Designing a nanobody against the anti-sigma F factor antagonist

The surface this nanobody covers is a patch where helix ends, neighbouring loops and a short stretch of strand come together, mixing charged side chains, nonpolar groups and exposed backbone. It belongs to the anti-sigma F factor antagonist from Alicyclobacillaceae.

The target sequence is: MKVQIETMNRGAMMVATLHGELDHHAAENVRGTLDREIEATKVDCLILDLRGVTFMDSSGLGVILGRYKKMQAISGELVVTSLSKPVERLFEMSGLHKIMKIYKDRETAIKALKEVTK

The starting nanobody is: EVQLVESGGGLVQPGGSLRLSCAASGRTSSIFREAWFRQAPGQEREFVAGIRVNSGFTLYADSVRGRFTNSRDNSKNTLYLQMNSLRAEDTAVYYCAATLTYKYKNPGSAGYYDYWGQGTLVTVSS

Computed backbone of the complex, before any changes:
């Protein structure tokens, strides 16, 4: 279970890449890491790149929804990218696809979010 | 200390356009965010648009999205608000606001900003 953080756009944008299983065992550590990095970097836009996420359960969905609400509280944005088919189905069943934007890959998300800041 | 001076207000017909300017002076290299607020008679100040200076990231109130464009010329330390398709309900005193510090709260709130200009009146009337 690994979280890799990259910042860009002079700290306005952060890409968090998750690797492994995002389940109830990993949930608290991922939540804590993301919360610390959001506050430390002072970002307006958070991209969650899930290409390396091999499994996700309801605890994992809760971590993502909680970070979405955290970004909404500061009028920021949270988007997700690179969903596997099983994870995409979980987003659809939970309704998360109706509240947050999903991009096929990080490059598409970065381009779309830079166009918003222009 | 930072000083903000708005200009460009005036009388304009519905459907018309107007461009507001906010010139900043003082500790301008330290400005983190700037914003436009407006206040109609008998109303509270309302967020219009804001910008994160170092990145250009801009937020808009829903009531102005698509009609107003917020931009900044960093070499002149001047914030602009291009207002198109103006409506009677856009009539207000428009204020420029700034802060030098990040705050972990909604930057659409007037309390986010420490420095304020004196305002410029925009009247939209036939």
């Amino acid at each position: 279970m690994k979280v890799q953080i990259e910042t860009m756009n002079r700290g306005a944008m952060m890409v968090a890449t998750l690797h492994g299983e995002l389940d109830h065992h990993a949930a608290e550590n991922v939540r804590g890491t993301l919360d610390r990095e959001i506050e430390a970097t002072k970002v307006d836009c958070l991209i969650l790149d899930l290409r390396g996420v091999t499994f996700m359960d309801s605890s994992g969905l809760g971590v993502i929804l909680g970070r979405y609400k955290k970004m909404q509280a500061i009028s920021g944005e949270l988007v997700v990218t690179s969903l596997s088919k099983p994870v995409e189905r979980l987003f659809e069943m939970s309704g998360l696809h109706k509240i947050m934007k999903i991009y096929k890959d990080r490059e598409t998300a970065i381009k779309a979010l830079k166009e918003v800041t222009k | 200390e930072v000083q903000l001076v708005e200009s460009g207000g005036g009388l304009v017909q519905p459907g018309g356009s107007l461009r507001l300017s906010c010139a900043a002076s003082g500790r301008t290299s330290s400005i983190f965010r700037e914003a436009w607020f407006r206040q109609a008679p008998g109303q509270e100040r309302e967020f219009v648009a804001g910008i994160r200076v170092n990145s250009g990231f801009t937020l808009y109130a829903d009531s102005v999205r698509g009609r107003f464009t917020n931009s900044r010329d960093n070499s002149k330390n001047t914030l602009y608000l291009q207002m198109n398709s103006l409506r009677a309900e856009d009539t207000a005193v428009y204020y420029c606001a700034a802060t030098l510090t990040y705050k972990y709260k909604n930057p659409g709130s007037a309390g986010y900003y420490d420095y304020w200009g004196q305002g410029t009146l925009v009247t939209v009337s036939s």

All the structures and binding effects described here are predicted by computation, and none has been measured. Numbering runs sequentially along each chain and follows no antibody scheme. Each mutant is built on, and compared with, the best design so far, called the current lead. At first that is the starting nanobody, which cannot be placed on the target with any certainty.

1. Arg52→Phe, in the binder's CDR2, decreases predicted affinity. The swap trades a flexible, positively charged hydrogen-bond donor for a nonpolar ring. Neither version has a reliable placement on the target, so there are no contacts to explain the loss. Arg52 stays.

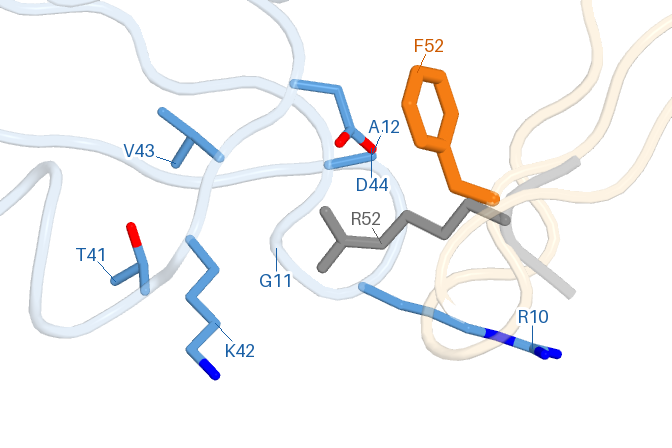
Arg52→Phe near target Arg10, Ala12, Lys42 and Asp44, with the old side chain in gray, the new one in orange and target residues in blue. In every panel, a dashed line is a polar contact in that particular model; a bond that most other predictions lack is treated as absent in the text.

2. Leu59→Phe, also in CDR2, leaves predicted affinity about the same. This mutant does settle into a defined position, with the new ring resting against target Ser75. The leucine version offers no dependable geometry for comparison, but a larger hydrophobic group beside a small polar residue seems to gain little. The swap is not carried forward.

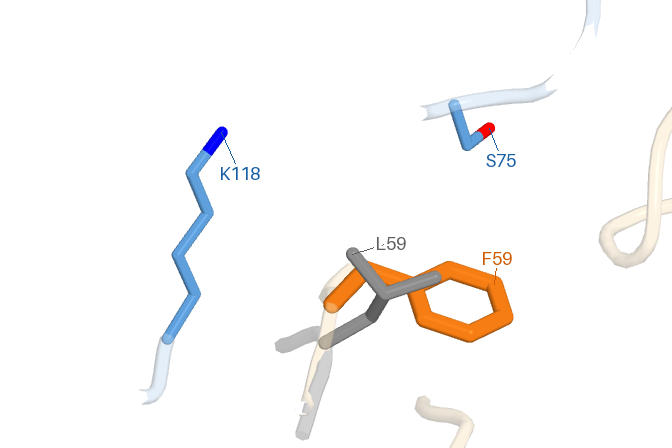
Leu59→Phe, shown with target Ser75 and Lys118.

3. Arg52→Tyr is expected to reduce affinity. Again the binding mode is uncertain both before and after, so no particular contact can be blamed. Since the ring fares poorly with or without a hydroxyl, the position may depend on arginine's charge or reach. The starting nanobody remains the current lead.

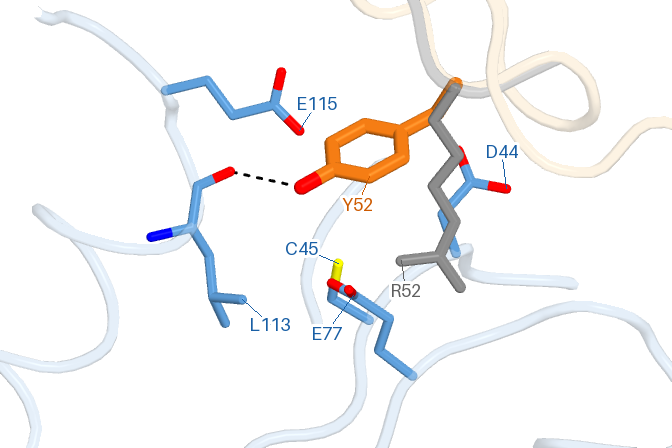
Arg52→Tyr, with the old binder overlaid on the new pose, near target Asp44, Cys45, Glu77 and Leu113.

4. With Phe57→Trp in CDR2, predicted affinity increases. The nanobody now takes a well-defined position, and the indole lies against target Asp44, Cys45 and Thr117, spanning the start of a strand and the C-terminal helix. Tryptophan has a broader face than phenylalanine and plausibly covers this surface more fully. This mutant becomes the current lead.

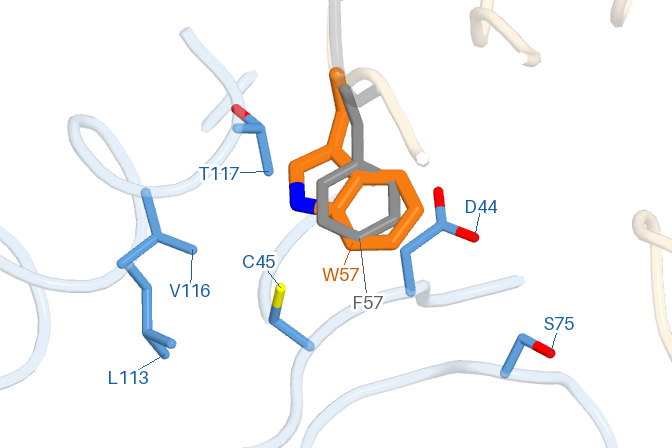
Phe57→Trp among target Asp44, Cys45, Leu113, Val116 and Thr117.

5. Ser55→Lys, in the same loop, sharply decreases predicted affinity. In the current lead the serine sits against target Asn9, whereas the lysine mutant has no trustworthy placement. A long cationic side chain may be hard to fit where the loops approach each other, particularly with target Arg10 nearby. Ser55 is retained.

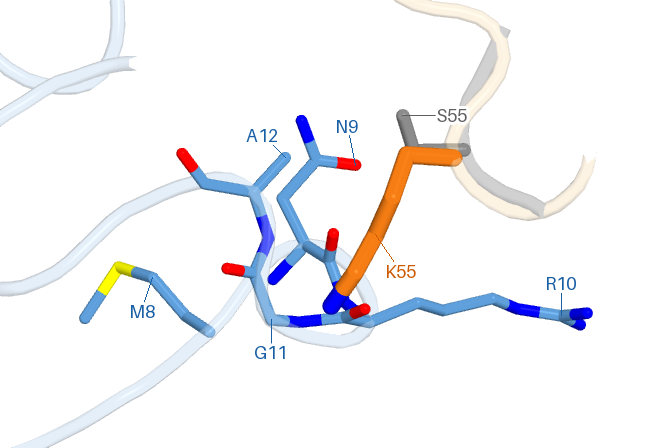
Ser55→Lys, overlaid on the earlier pose, beside the target segment from Met8 to Ala12.

6. Trp57→Lys is expected to reduce affinity greatly. It removes the ring that lies on target Asp44, Cys45 and Thr117, and the complex loses its defined arrangement. Lysine might look like a natural partner for that aspartate, but the result suggests that broad, flat coverage matters more here than a complementary charge. The current lead keeps its tryptophan.

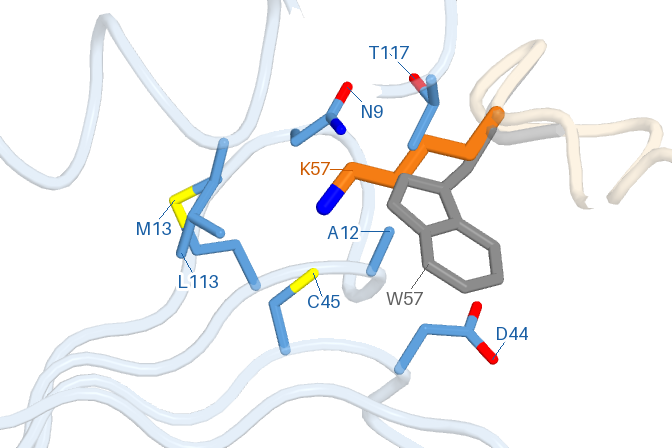
Trp57→Lys, overlaid on the earlier pose, with target Ala12, Asp44, Cys45 and Thr117.

7. Tyr102→Phe + Asn106→Met, both in CDR3, bring a large decrease in predicted affinity. Beforehand, binder Tyr102 leans on target Lys42 and binder Asn106 hydrogen-bonds to target Ser75; afterwards the nanobody cannot be positioned reliably. Both swaps remove polar groups, and losing the asparagine's bond is a reasonable suspect, but their effects cannot be separated. Neither is kept.

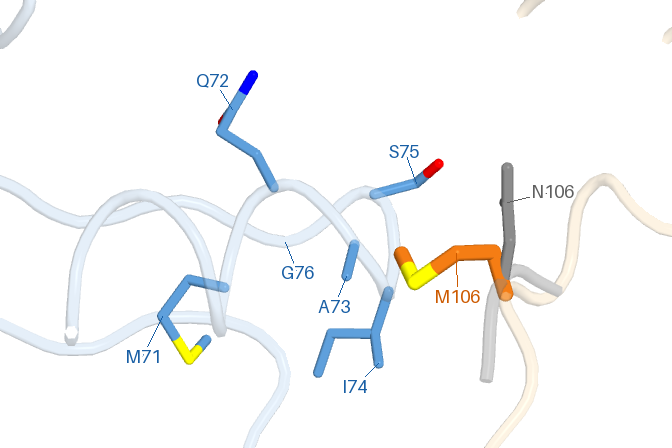
Asn106→Met, overlaid on the earlier pose, near target Ala73, Ile74, Ser75 and Gly76.

8. Predicted affinity decreases steeply with Lys105→Gly in CDR3. The lysine only grazes target Ala73 and Ile74, so its contacts hardly account for so large a loss, or for the mutant's uncertain placement. One possibility is that glycine loosens a loop whose shape positions the neighbouring side chains. Lys105 stays.

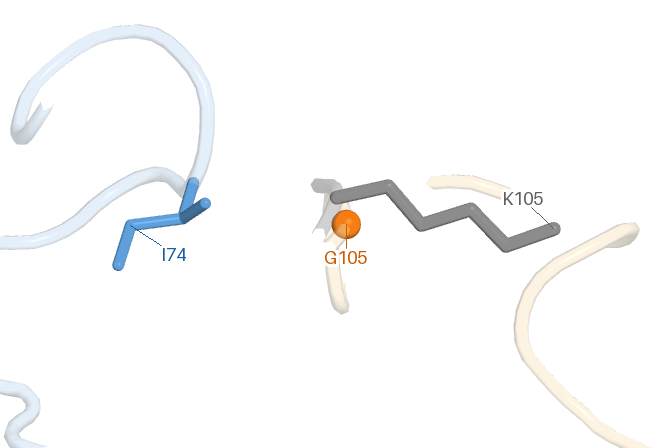
Lys105→Gly, overlaid on the earlier pose, next to target Ile74.

9. Tyr104→Arg, next door in CDR3, is expected to reduce affinity. The tyrosine hydrogen-bonds to both the side chain and backbone of target Lys70, and lies against that residue and target Ile74. With arginine, no clear binding mode emerges. A positive charge is probably a poor match for a helix surface presenting a lysine and an isoleucine, and the current lead is unchanged.

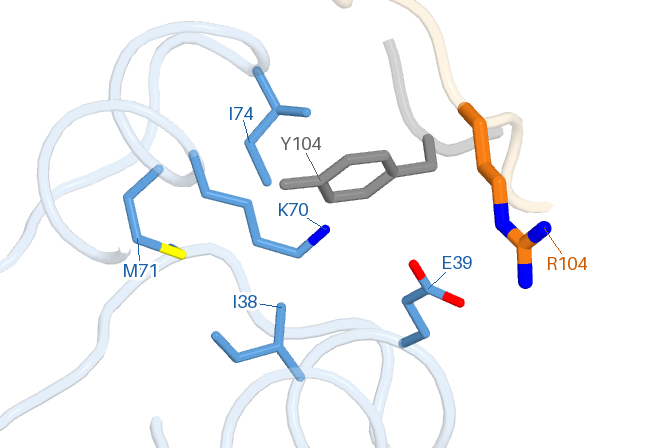
Tyr104→Arg, overlaid on the earlier pose, with target Glu39, Lys70 and Ile74.

10. Tyr104→Leu + Pro107→Lys, both in CDR3, produce a large increase in predicted affinity. Leu104 gives up the tyrosine's hydrogen bonds to target Lys70 and nestles against target Glu39 and Ile74. Where the proline rested on target Ile74 and Ser75, Lys107 forms a salt bridge with target Asp44 and a hydrogen bond to the Ile74 backbone. The rest of the interface adjusts too: binder Asn54 meets target Arg10, binder Trp57 reaches target Ala12, and binder Tyr102 hydrogen-bonds to the backbone of target Val43, while binder Leu59 eases away from target Ser75. The salt bridge is an attractive explanation, although this mutant cannot apportion the gain between its swaps. Both pass into the current lead.

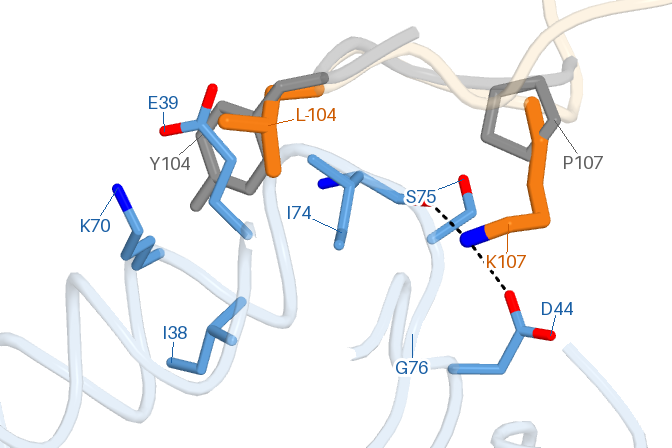
Tyr104→Leu + Pro107→Lys amid target Glu39, Asp44, Lys70, Ile74 and Ser75.

11. Trp57→Phe + Leu104→Asp, in CDR2 and CDR3, are expected to reduce affinity severely. Phenylalanine still touches target Ala12, Asp44 and Cys45, but it lacks the tryptophan's contact with target Val116 and its hydrogen bond to the backbone of target Leu113. Aspartate merely brushes target Ile74, and it puts a negative charge where leucine lay against target Glu39. Binder Tyr102 also loses its bond to the target Val43 backbone, though binder Lys107 gains contact with target Ser75. Poorer packing and charge repulsion could both contribute, and neither swap is adopted.

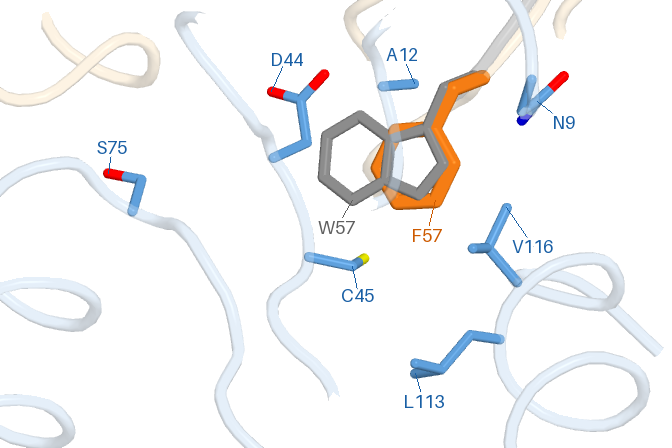
Trp57→Phe, shown with target Ala12, Asp44, Cys45, Leu113 and Val116.

12. Gly108→Lys, in CDR3, is expected to enhance affinity. Glycine scarcely reaches target Ser75, whereas lysine lies firmly against it. Elsewhere, Phe32 in the binder's CDR1 gains contact with target Lys42, and binder Tyr102 settles against target Val43. The new lysine makes no salt bridge, so the benefit more likely comes from added packing and a better-seated loop than from a specific charge pair. This mutant is now the current lead.

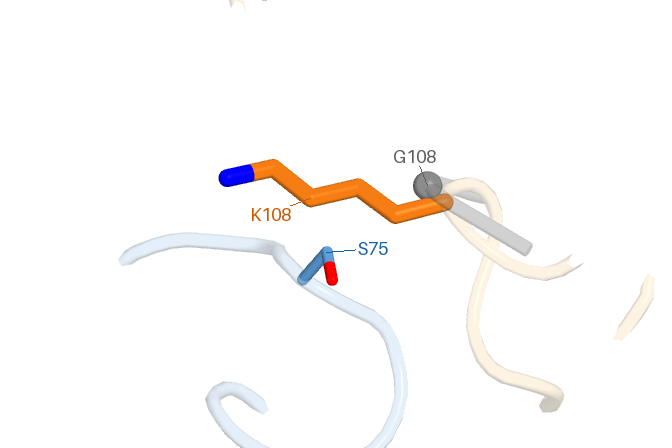
Gly108→Lys beside target Ser75.

13. With the charge reversal Lys107→Glu, predicted affinity decreases greatly. The lysine pairs with target Asp44, donates a hydrogen bond to the backbone of target Ile74 and touches target Ser75; the glutamate mutant has no dependable placement. A carboxylate cannot donate that bond and would presumably repel the aspartate. Lys107 is kept.

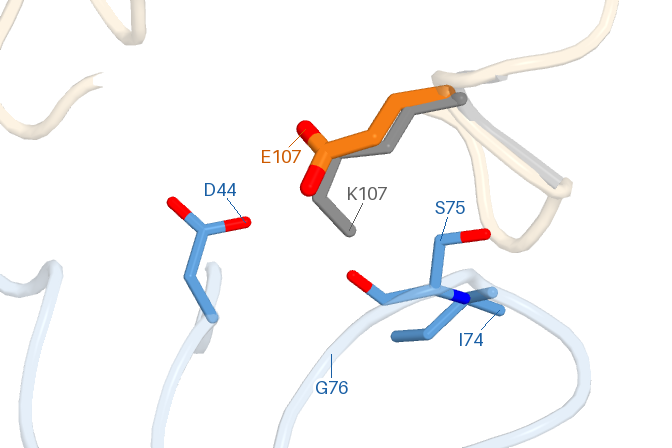
Lys107→Glu, overlaid on the earlier pose, with target Asp44, Ile74, Ser75 and Gly76.

14. Leu59→Arg + Asn106→Gly, in CDR2 and CDR3, decrease predicted affinity. While the leucine only skims target Ser75, arginine forms a salt bridge with target Glu77, hydrogen-bonds to the target Leu113 backbone and lies along target Val116 and Thr117. Glycine exchanges the asparagine's bond to target Ser75 for a backbone-to-backbone bond with target Ala73. Binder Arg52 adds contacts with target Gly11 and Thr41, and binder Trp57 with target Asn9, while binder Tyr102 loses its packing against target Val43. The contacts look richer overall and do not explain the result. Extra flexibility from glycine, or the cost of stripping water from arginine, may outweigh them. Both swaps are dropped.

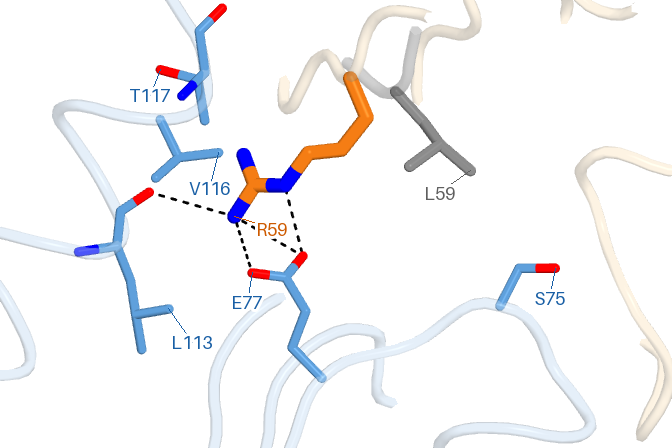
Leu59→Arg among target Ser75, Glu77, Leu113, Val116 and Thr117.

15. Lys107→Tyr is expected to reduce affinity by a wide margin. The ring rests on target Ile74 and Ser75, and the tyrosine hydrogen-bonds to the Ser75 backbone. Gone, however, are the salt bridge to target Asp44, the bond to the Ile74 backbone and the packing of binder Tyr102 against target Val43. With both a neutral and an acidic replacement faring so poorly, the lysine's positive charge appears to be central. The current lead stands.

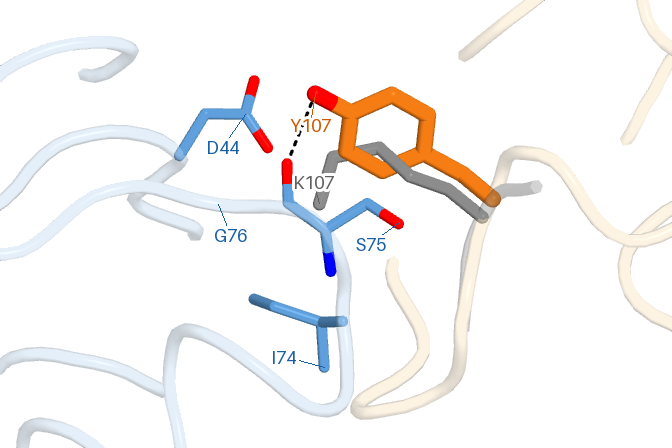
Lys107→Tyr, shown with target Asp44, Ile74, Ser75 and Gly76.

The best design overall is mutant 12, which carries Phe57→Trp + Tyr104→Leu + Pro107→Lys + Gly108→Lys. Its predicted affinity is far higher than that of the starting nanobody, and its interface is modelled with confidence.

Its sequence is: EVQLVESGGGLVQPGGSLRLSCAASGRTSSIFREAWFRQAPGQEREFVAGIRVNSGWTLYADSVRGRFTNSRDNSKNTLYLQMNSLRAEDTAVYYCAATLTYKLKNKKSAGYYDYWGQGTLVTVSS

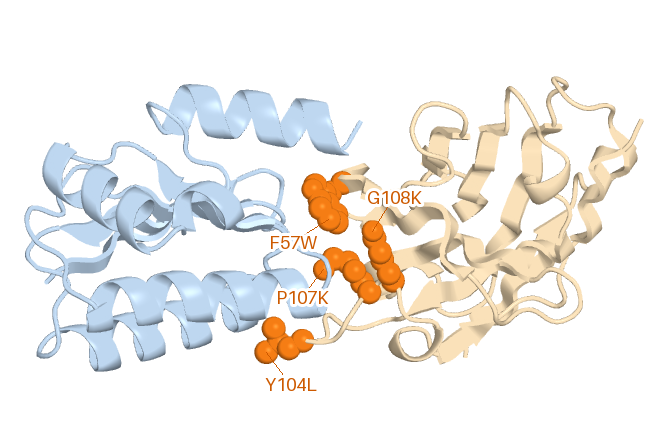
The whole final complex, with the target in pale blue, the binder in pale orange and the side chains that differ from the start as orange spheres.

What the predictions favor on this target is, first, well-placed positive charge around target Asp44. In the final model, binder Arg33, Arg52 and Lys107 converge on it from all three CDRs to form salt bridges. Arg52 also hydrogen-bonds to the backbone of target Arg10 and Lys42, which may be why aromatic replacements suit it poorly. Beside this charged centre, the predictions favor a broad tryptophan at binder position 57, covering target Ala12, Asp44 and Cys45, and an uncharged side chain at position 104 against target Ile74, with leucine doing best in the company of Lys107.

Around the edge, the favored binder keeps a small Ser55 against target Asn9, Asn54 on target Arg10, and the rings of Phe32 and Tyr102 on target Lys42. It meets target Ser75 with a hydrogen bond from Asn106 and packing from Lys108. The swaps to avoid in the binder are rings at 52, lysine at 55 or 57, arginine at 104, glycine at 105, and an acidic or aromatic residue at 107. Aspartate at 104 and replacements for Asn106 also look unfavorable, though they appear only alongside other swaps. Extra contacts alone do not ensure higher predicted affinity, and the predictions favor keeping the charge pairs at target Asp44 and the close packing around them intact.